Designing a minibinder against D,D-heptose 1,7-bisphosphate phosphatase

The surface this binder covers runs from a loop bearing a leucine to a neighbouring helix, where a hydrophobic patch is bordered by arginines. It belongs to D,D-heptose 1,7-bisphosphate phosphatase from Betaproteobacteria, and our 87-residue minibinder meets it mainly with its second and third helices.

The target sequence: MRPCLFIDKDGTLIENVPYNVDPAQLRFMPGAGQALAALSSAGLALVIVTNQSGLARGYFTRAQFAQLQEALLQRLRDEAGVRIDDVLLCPHEPDAQGRPACLCRKPAPGMLITAARRHGLDLTRSWMVGDTLDDVEAGRRAGARGLLFDSGGETVWRRSPLREPEAVFDNWAAVAAHVLDEVATGATPAGRST

The starting binder: MSEEEEFEFEEEEFEFEDEESEYEPDIDKLAEGLDKLFQKGKFKEEHYPSIFDFAEKKLRKLKKPTTDPEKYLKLLKYLLKQYYKEQ

Predicted starting complex, target first:
């Protein structure tokens, strides 16, 4: 089974534009494409997992989101030579009392579990990177490792044992370096043809 | 005491092979069905990863797969009961 990097979209892979479905406003975080290319070349699967309550709210359609997604994936291929293995979204909101209404909305782990079963991913050798502690918690609940990408957008941190990141980064080069180092130090001859 | 076995008759609707079948479980339907059972309070969120794994493995051995949503949900309820029996 392959290791994976699970990737939050808004505020992590691309700049956060609330409820955006306009491809012209896609702006990748600096160095994201290069980092993902290095990780893919090292054998990691790349999976985007994103909460998209704009669908439940009716702010945009699935067709509009699919158009944005296609544009995002095309730009990763064109600009960085990177192929994303899957994109999962959760369209749901919490209930009227703020309680979980599904198992897929982060910090619940459902999107990561689904992707792992689809693609034969080893969650114990995988990371979830995102700009909120909900991302870290989703990773930890799925049995993966959590990385916090501190882009400066988050101002309130609710901490708990499952929300403690393995590491905190403010740039993609550092994320890639950390993950590549962990893969190399954990690597055995089975991970290389020697 | 034997006359109170009514609930046990429902559990004999599902048969499993010793080996995996040619059918691949629909991961999306499994996730959706388990999500419905979670919303009904049928299991704790912390058990979800192991319940998913257990159910998927059992579905790979199912003798007669179904496309009927009501039968599928009944199957998942049965598998959830089996999961907790084997805990």
């Amino acid at each position: 089974m392959r290791p994976c990097l699970f990737i939050d979209k808004d505020g992590t892979l691309i700049e956060n534009v609330p409820y955006n479905v306009d491809p012209a406003q896609l702006r990748f975080m600096p160095g994201a494409g290069q980092a993902l290319a290095a990780l893919s070349s090292a054998g990691l699967a790349l999976v985007i997992v994103t909460n998209q309550s704009g669908l439940a709210r009716g702010y945009f359609t699935r067709a509009q989101f699919a158009q944005l997604q296609e544009a995002l994936l095309q730009r990763l291929r064109d600009e960085a030579g990177v192929r994303i293995d899957d994109v999962l979204l959760c369209p749901h909101e919490p209930d009227a009392q703020g309680r979980p209404a599904c198992l897929c909305r982060k910090p619940a782990p459902g999107m990561l579990i689904t992707a792992a079963r689809r693609h034969g991913l080893d969650l114990t050798r995988s990371w979830m990177v995102g700009d909120t502690l909900d991302d870290v918690e989703a990773g930890r609940r799925a049995g993966a490792r959590g990385l916090l990408f501190d882009s400066g957008g988050e101002t309130v941190w609710r901490r708990s044992p499952l929300r403690e990141p393995e590491a905190v980064f403010d740039n993609w080069a550092a994320v890639a370096a950390h993950v590549l180092d962990e893969v190399a130090t954990g690597a055995t001859p089975a991970g290389r043809s020697t | 005491m034997s006359e109170e076995e009514e609930f046990e008759f429902e559990e004999e609707e599902f048969e499993f092979e010793d080996e995996e079948s040619e059918y691949e479980p629909d991961i999306d339907k499994l996730a959706e069905g388990l999500d419905k059972l979670f919303q009904k309070g049928k299991f704790k969120e912390e058990h979800y990863p192991s319940i998913f794994d257990f159910a998927e493995k059992k579905l790979r051995k199912l003798k007669k797969p179904t496309t009927d949503p009501e039968k599928y949900l009944k199957l998942l309820k049965y598998l959830l009961k089996q999961y907790y029996k084997e805990q």

Every structure here is a model, and every verdict on binding is computed from it rather than measured. Each variant is made from, and compared with, the best design so far, called the parent.

Does D35L strengthen or weaken the complex? It is predicted to weaken it greatly. Asp35, on the binder's second helix, rests against target Cys102 and hydrogen-bonds to the backbone of target Leu103. A leucine side chain cannot make that bond, which may be why the variant has no reliable placement.

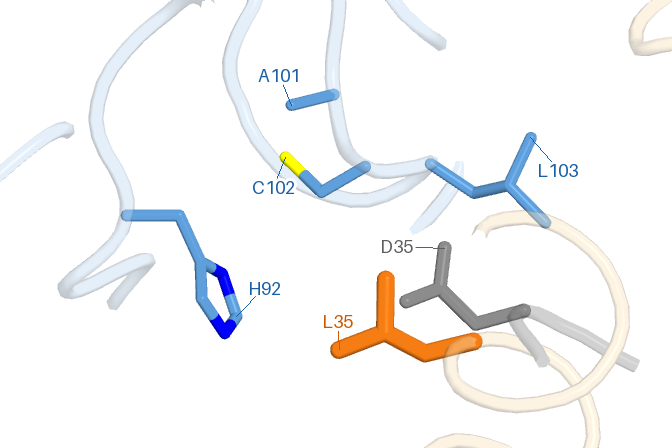
D35L near target His92, Ala101, Cys102 and Leu103, with the old side chain gray, the new one orange and target residues blue. The close-ups each come from a single predicted structure, whose polar contacts are dashed; the description keeps to bonds found in a majority of the models.

Is binding preserved, improved or reduced following E45D? Improved, in the prediction, so this becomes the parent. On the binder's third helix, Glu45 touches target Leu103 and forms a salt bridge with target Arg141. Aspartate keeps only the bridge, suggesting that a shorter polar side chain fits more comfortably here.

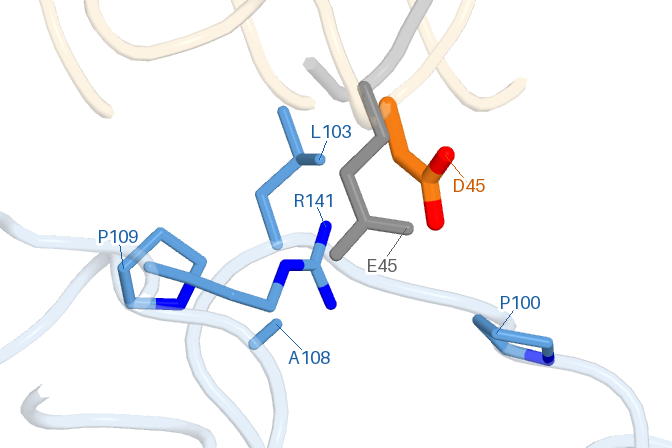
E45D beside target Leu103, Ala108, Pro109 and Arg141.

Is D35E+E56N a better binder, a worse one or equivalent? A far worse predicted binder, with no convincing docked position. Glutamate lengthens the side chain that meets the target's Leu103 backbone, while asparagine removes the charge that pairs with target Arg117. Either could be responsible.

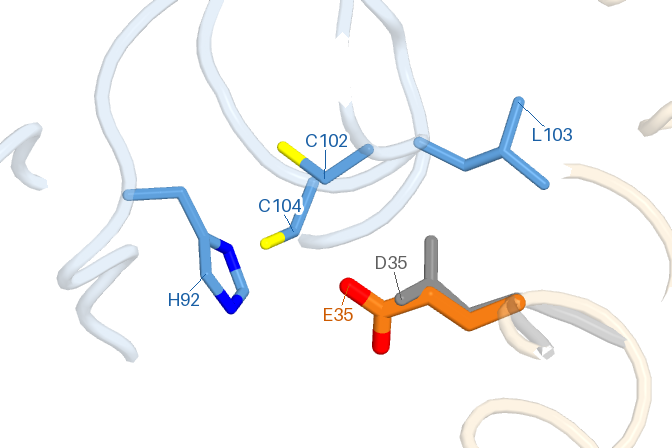
D35E laid onto the parent's pose, near target His92, Cys102, Leu103 and Cys104.

Does F43L+A55V strengthen or weaken the complex? It strengthens the modelled complex, and both mutations carry forward. Phe43, in a binder loop, leans on target Leu103, which the replacement leucine only grazes. Binder position 55 makes no lasting target contact either way, and binder Tyr48 loses touch with target Ile113. These contacts do not explain the gain.

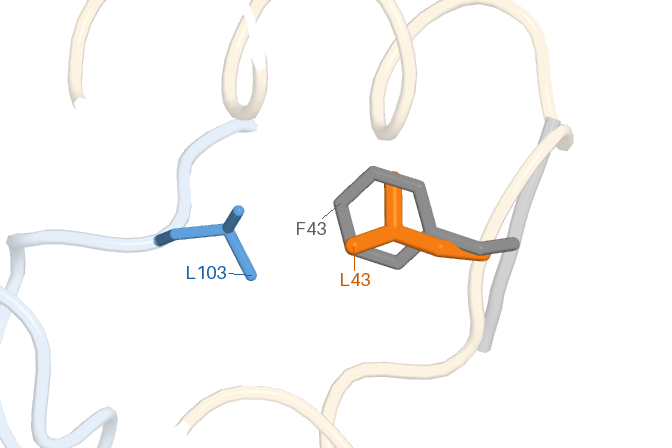
F43L next to target Leu103.

Is binding preserved, improved or reduced following F38V+D45P? Predicted binding is sharply reduced, and the pose becomes uncertain. Binder Phe38 covers the target loop from Pro100 to Leu103, while binder Asp45 holds target Arg141 through a salt bridge and a backbone hydrogen bond. Valine offers less surface, and proline removes the charge and constrains the backbone, so both may contribute.

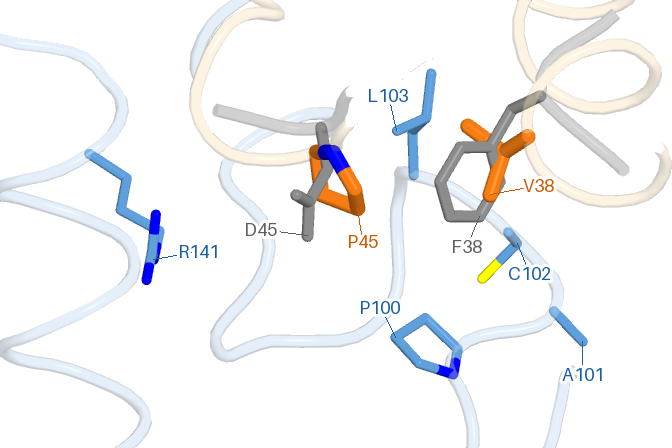
F38V+D45P with target Pro100 through Leu103 and Arg141.

How does D35A+F38M compare: better, worse or equivalent? Much worse, says the model, which cannot place it with confidence. Both mutations face the same target loop. Alanine cannot supply the hydrogen bond to target Leu103, and methionine replaces a flat ring with a flexible chain, though their effects cannot be separated.

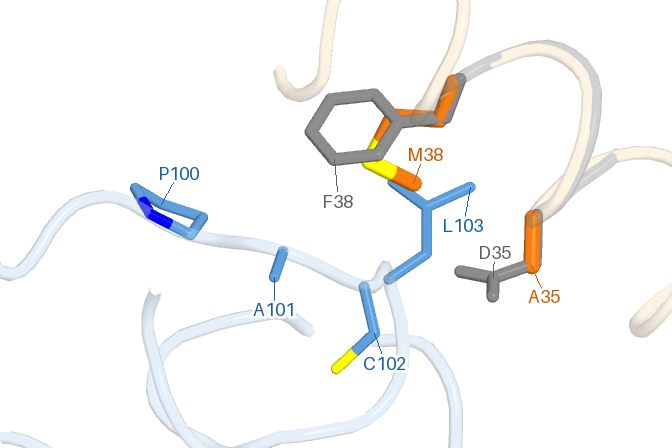
D35A+F38M laid onto the parent's pose, beside target Pro100 through Leu103.

Does D35F+P49Y tighten or loosen the complex? It is expected to loosen it severely, leaving no dependable pose. The polar contact with the target's Leu103 backbone is again at stake, and binder Pro49, which sits against target Ile113, becomes much bulkier. Lost hydrogen bonding and crowding are both plausible causes.

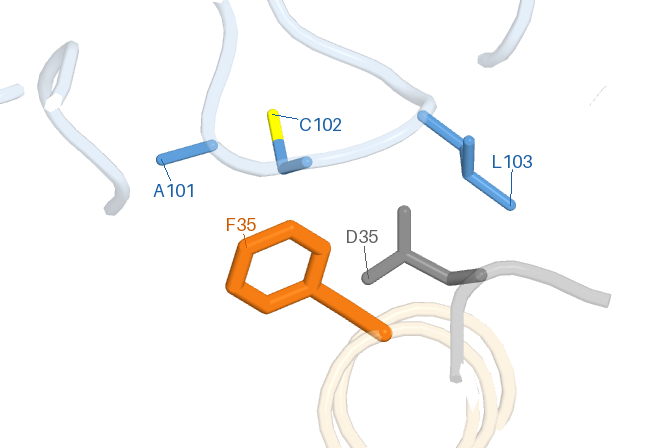
D35F near target Ala101, Cys102 and Leu103.

Is binding preserved, improved or reduced after D28Y+Y48T? Greatly reduced in the computation, with no clear binding position. In the parent, Asp28 pairs with target Arg118, and Tyr48 lies over target Leu103 and Gly110. The variant gives up both a charge and a large packing surface, and either might matter.

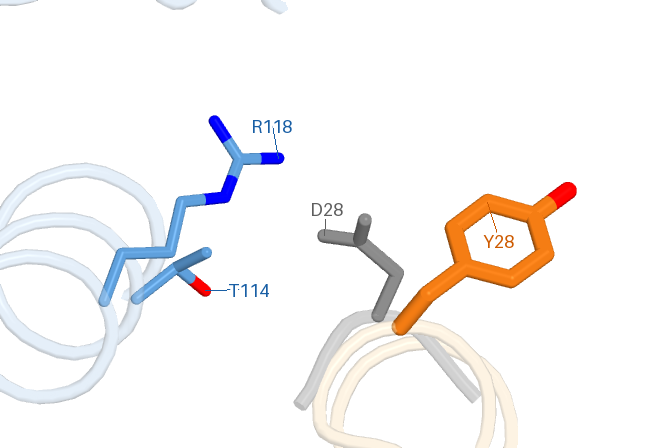
D28Y laid onto the parent's pose, near target Thr114 and Arg118.

Does A31R make a better, worse or equivalent binder? A much worse one is predicted, without a trustworthy pose. Binder Ala31 only brushes target Thr114. A long, positive arginine probably struggles to fit there, especially facing a helix with arginines of its own.

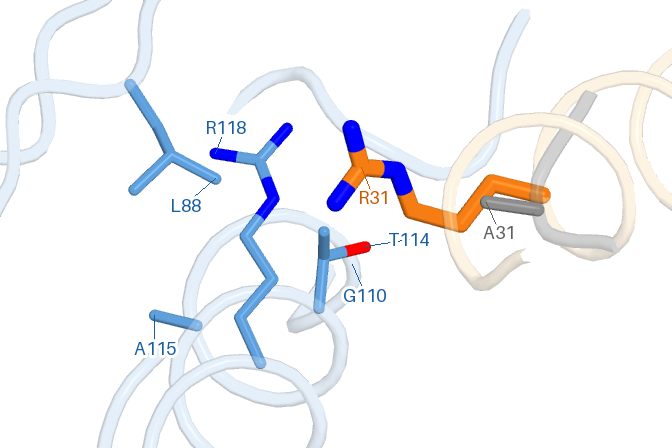
A31R laid onto the parent's pose, near target Gly110, Thr114, Ala115 and Arg118.

Does E20D+D35Q strengthen or weaken the complex? Neither, as modelled, so the parent stays. Binder loop position 20 has no steady target contact before or after. Gln35 keeps the contact with target Cys102 and the hydrogen bond to target Leu103, and binder Tyr48 regains target Ile113. Position 35 seems to need a well-placed hydrogen bond more than a negative charge.

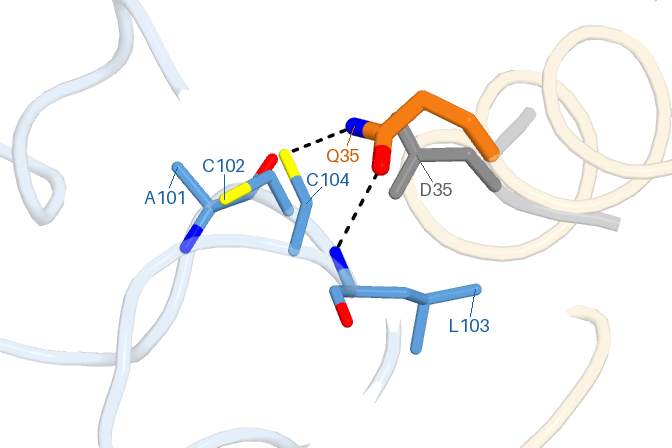
D35Q beside target Ala101 through Cys104.

Is binding preserved, improved or reduced following F38E+E56Y? Predicted binding falls steeply, and no reliable complex emerges. A charged side chain replaces the ring covering target Pro100 through Leu103, and tyrosine cannot reproduce binder Glu56's salt bridge to target Arg117. Both look like poor chemical matches, but neither is tested alone.

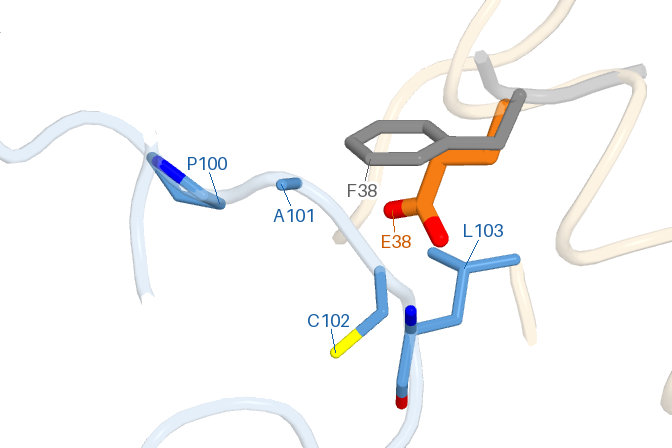
F38E laid onto the parent's pose, against target Pro100 through Leu103.

Is I27Y better, worse or equivalent? About equivalent in predicted binding, and it is not kept. Binder Ile27 contacts target Thr114 and Arg117, whereas tyrosine lies against target Arg117 and Arg118. One set of contacts appears to compensate for the other.

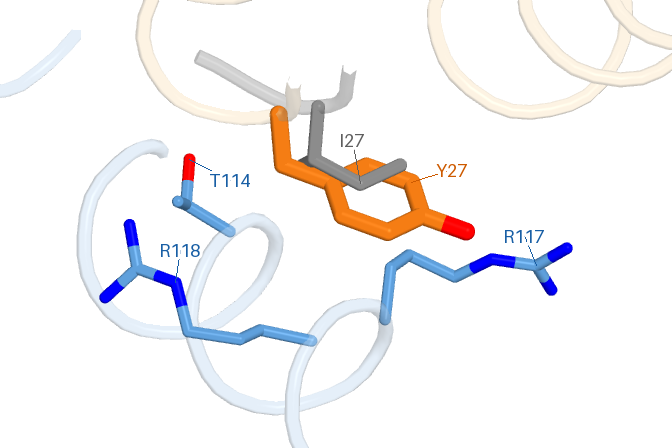
I27Y with target Thr114, Arg117 and Arg118.

Does L43F+Y48F strengthen or weaken the complex? It weakens the computed complex by a wide margin. The binder's restored Phe43 presses on target Leu103, and Phe48 adds target Ile113 to the tyrosine's contacts, while binder Phe38 loses target Pro100. The contacts alone do not explain so large a drop, a reminder that extra packing need not help.

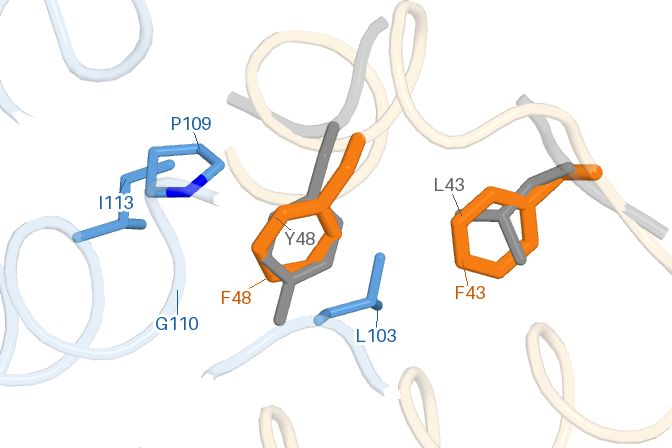
L43F+Y48F near target Leu103, Pro109, Gly110 and Ile113.

Is binding preserved, improved or reduced with L34P? Heavily reduced in the model, where the binder finds no firm position. Its Leu34 hardly reaches target Leu103, so the leucine's role may be to support the second helix. Proline, which interrupts helical hydrogen bonding, would do that poorly.

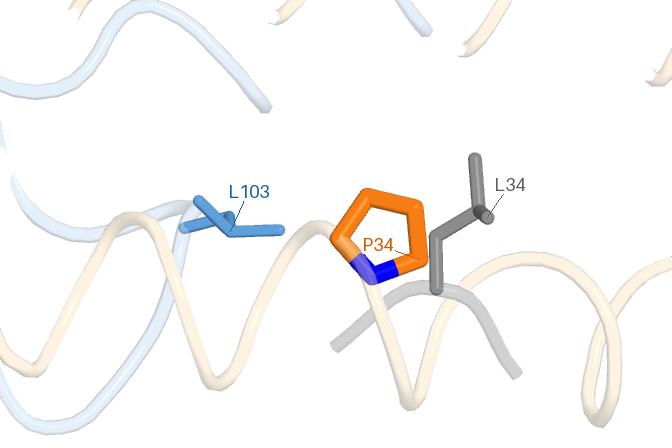
L34P laid onto the parent's pose, near target Leu103.

How does L34M+F52Y rate: better, worse or equivalent? Far worse by prediction, with its placement unresolved. Methionine alters a binder position that only skims the target, and tyrosine adds a hydroxyl to the ring lying against target Ile113 and Arg117. Disturbed helix support or an awkwardly buried polar group could be to blame.

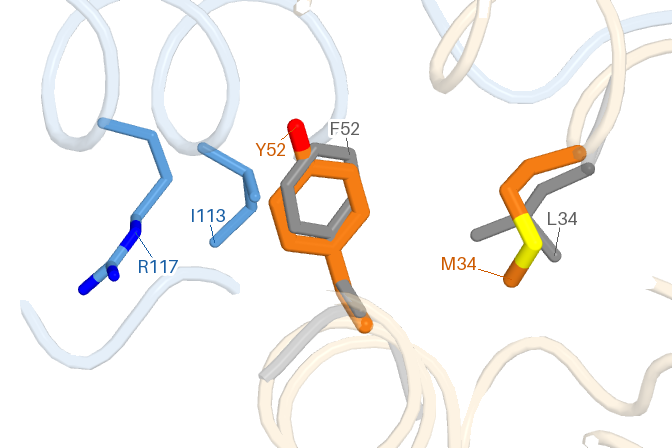
L34M+F52Y laid onto the parent's pose, with target Ile113 and Arg117.

Does D45T+T66I strengthen or weaken the complex? It is predicted to strengthen it, and the variant becomes the parent. Binder Thr45 trades the bonds to target Arg141 for packing against target Leu103 and Ala108, and binder Pro49 gains target Pro109. Binder loop position 66 makes no lasting target contact in either form. Threonine is therefore the likelier cause, though no variant isolates it.

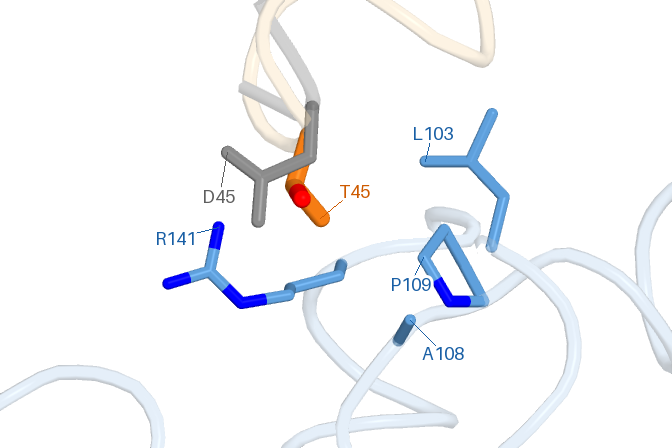
D45T beside target Leu103, Ala108, Pro109 and Arg141.

Is binding preserved, improved or reduced following L34F? Predicted binding is greatly reduced. The faint contact with target Leu103 disappears and the binder shifts, separating its Ile27 from target Arg117, its Thr45 from target Ala108 and its Pro49 from target Pro109. This again suggests that binder Leu34 helps position the residues that do the touching.

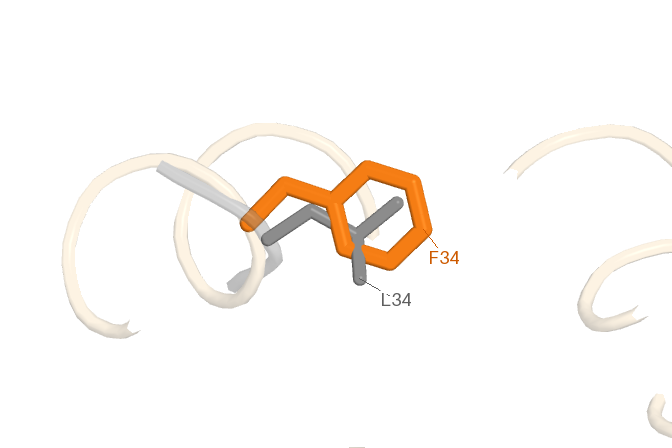
L34F, with the parent laid onto the variant's pose.

The best design overall carries F43L+E45T+A55V+T66I relative to the start. It is predicted to bind far better than the starting binder, with a confidently modelled interface.

Its sequence: MSEEEEFEFEEEEFEFEDEESEYEPDIDKLAEGLDKLFQKGKLKTEHYPSIFDFVEKKLRKLKKPITDPEKYLKLLKYLLKQYYKEQ

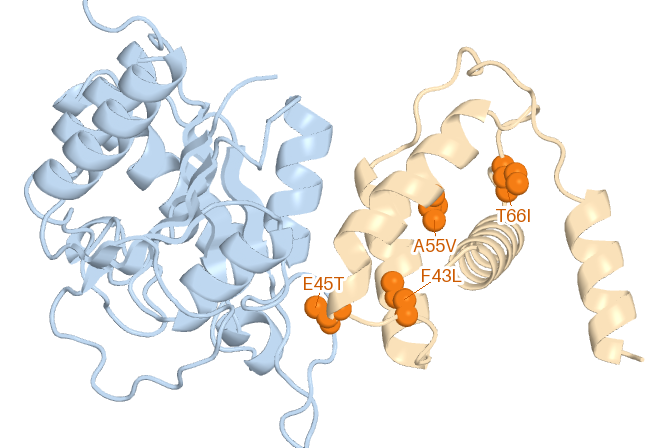
The final complex, with the target pale blue, the binder pale orange and the side chains that differ from the start as orange spheres.

The predictions favor a binder that grips the target's Pro100 to Leu103 loop with both packing and hydrogen bonds. Binder Phe38 supplies a broad ring, Gln39 bonds to the backbone of target Ala101, and aspartate or glutamine at binder position 35 bonds to the backbone of target Leu103. A compact side chain suits binder position 45, where threonine does without the salt bridge to target Arg141. Binder Tyr48, Pro49 and Phe52 continue the packing from the loop across target Pro109, Gly110 and Ile113.

Along the target helix, the models favor acidic partners: binder Asp28 for target Arg118, and binder Asp53 and Glu56 for target Arg117, with isoleucine or tyrosine alongside at binder position 27. The clearest things to avoid in the binder are a hydrophobic residue at 35, a large positive one at 31 and replacing Leu34. Changing the binder's rings at 38, 48 and 52 or its acids at 28 and 56 also looks risky, although that evidence comes only from paired mutations.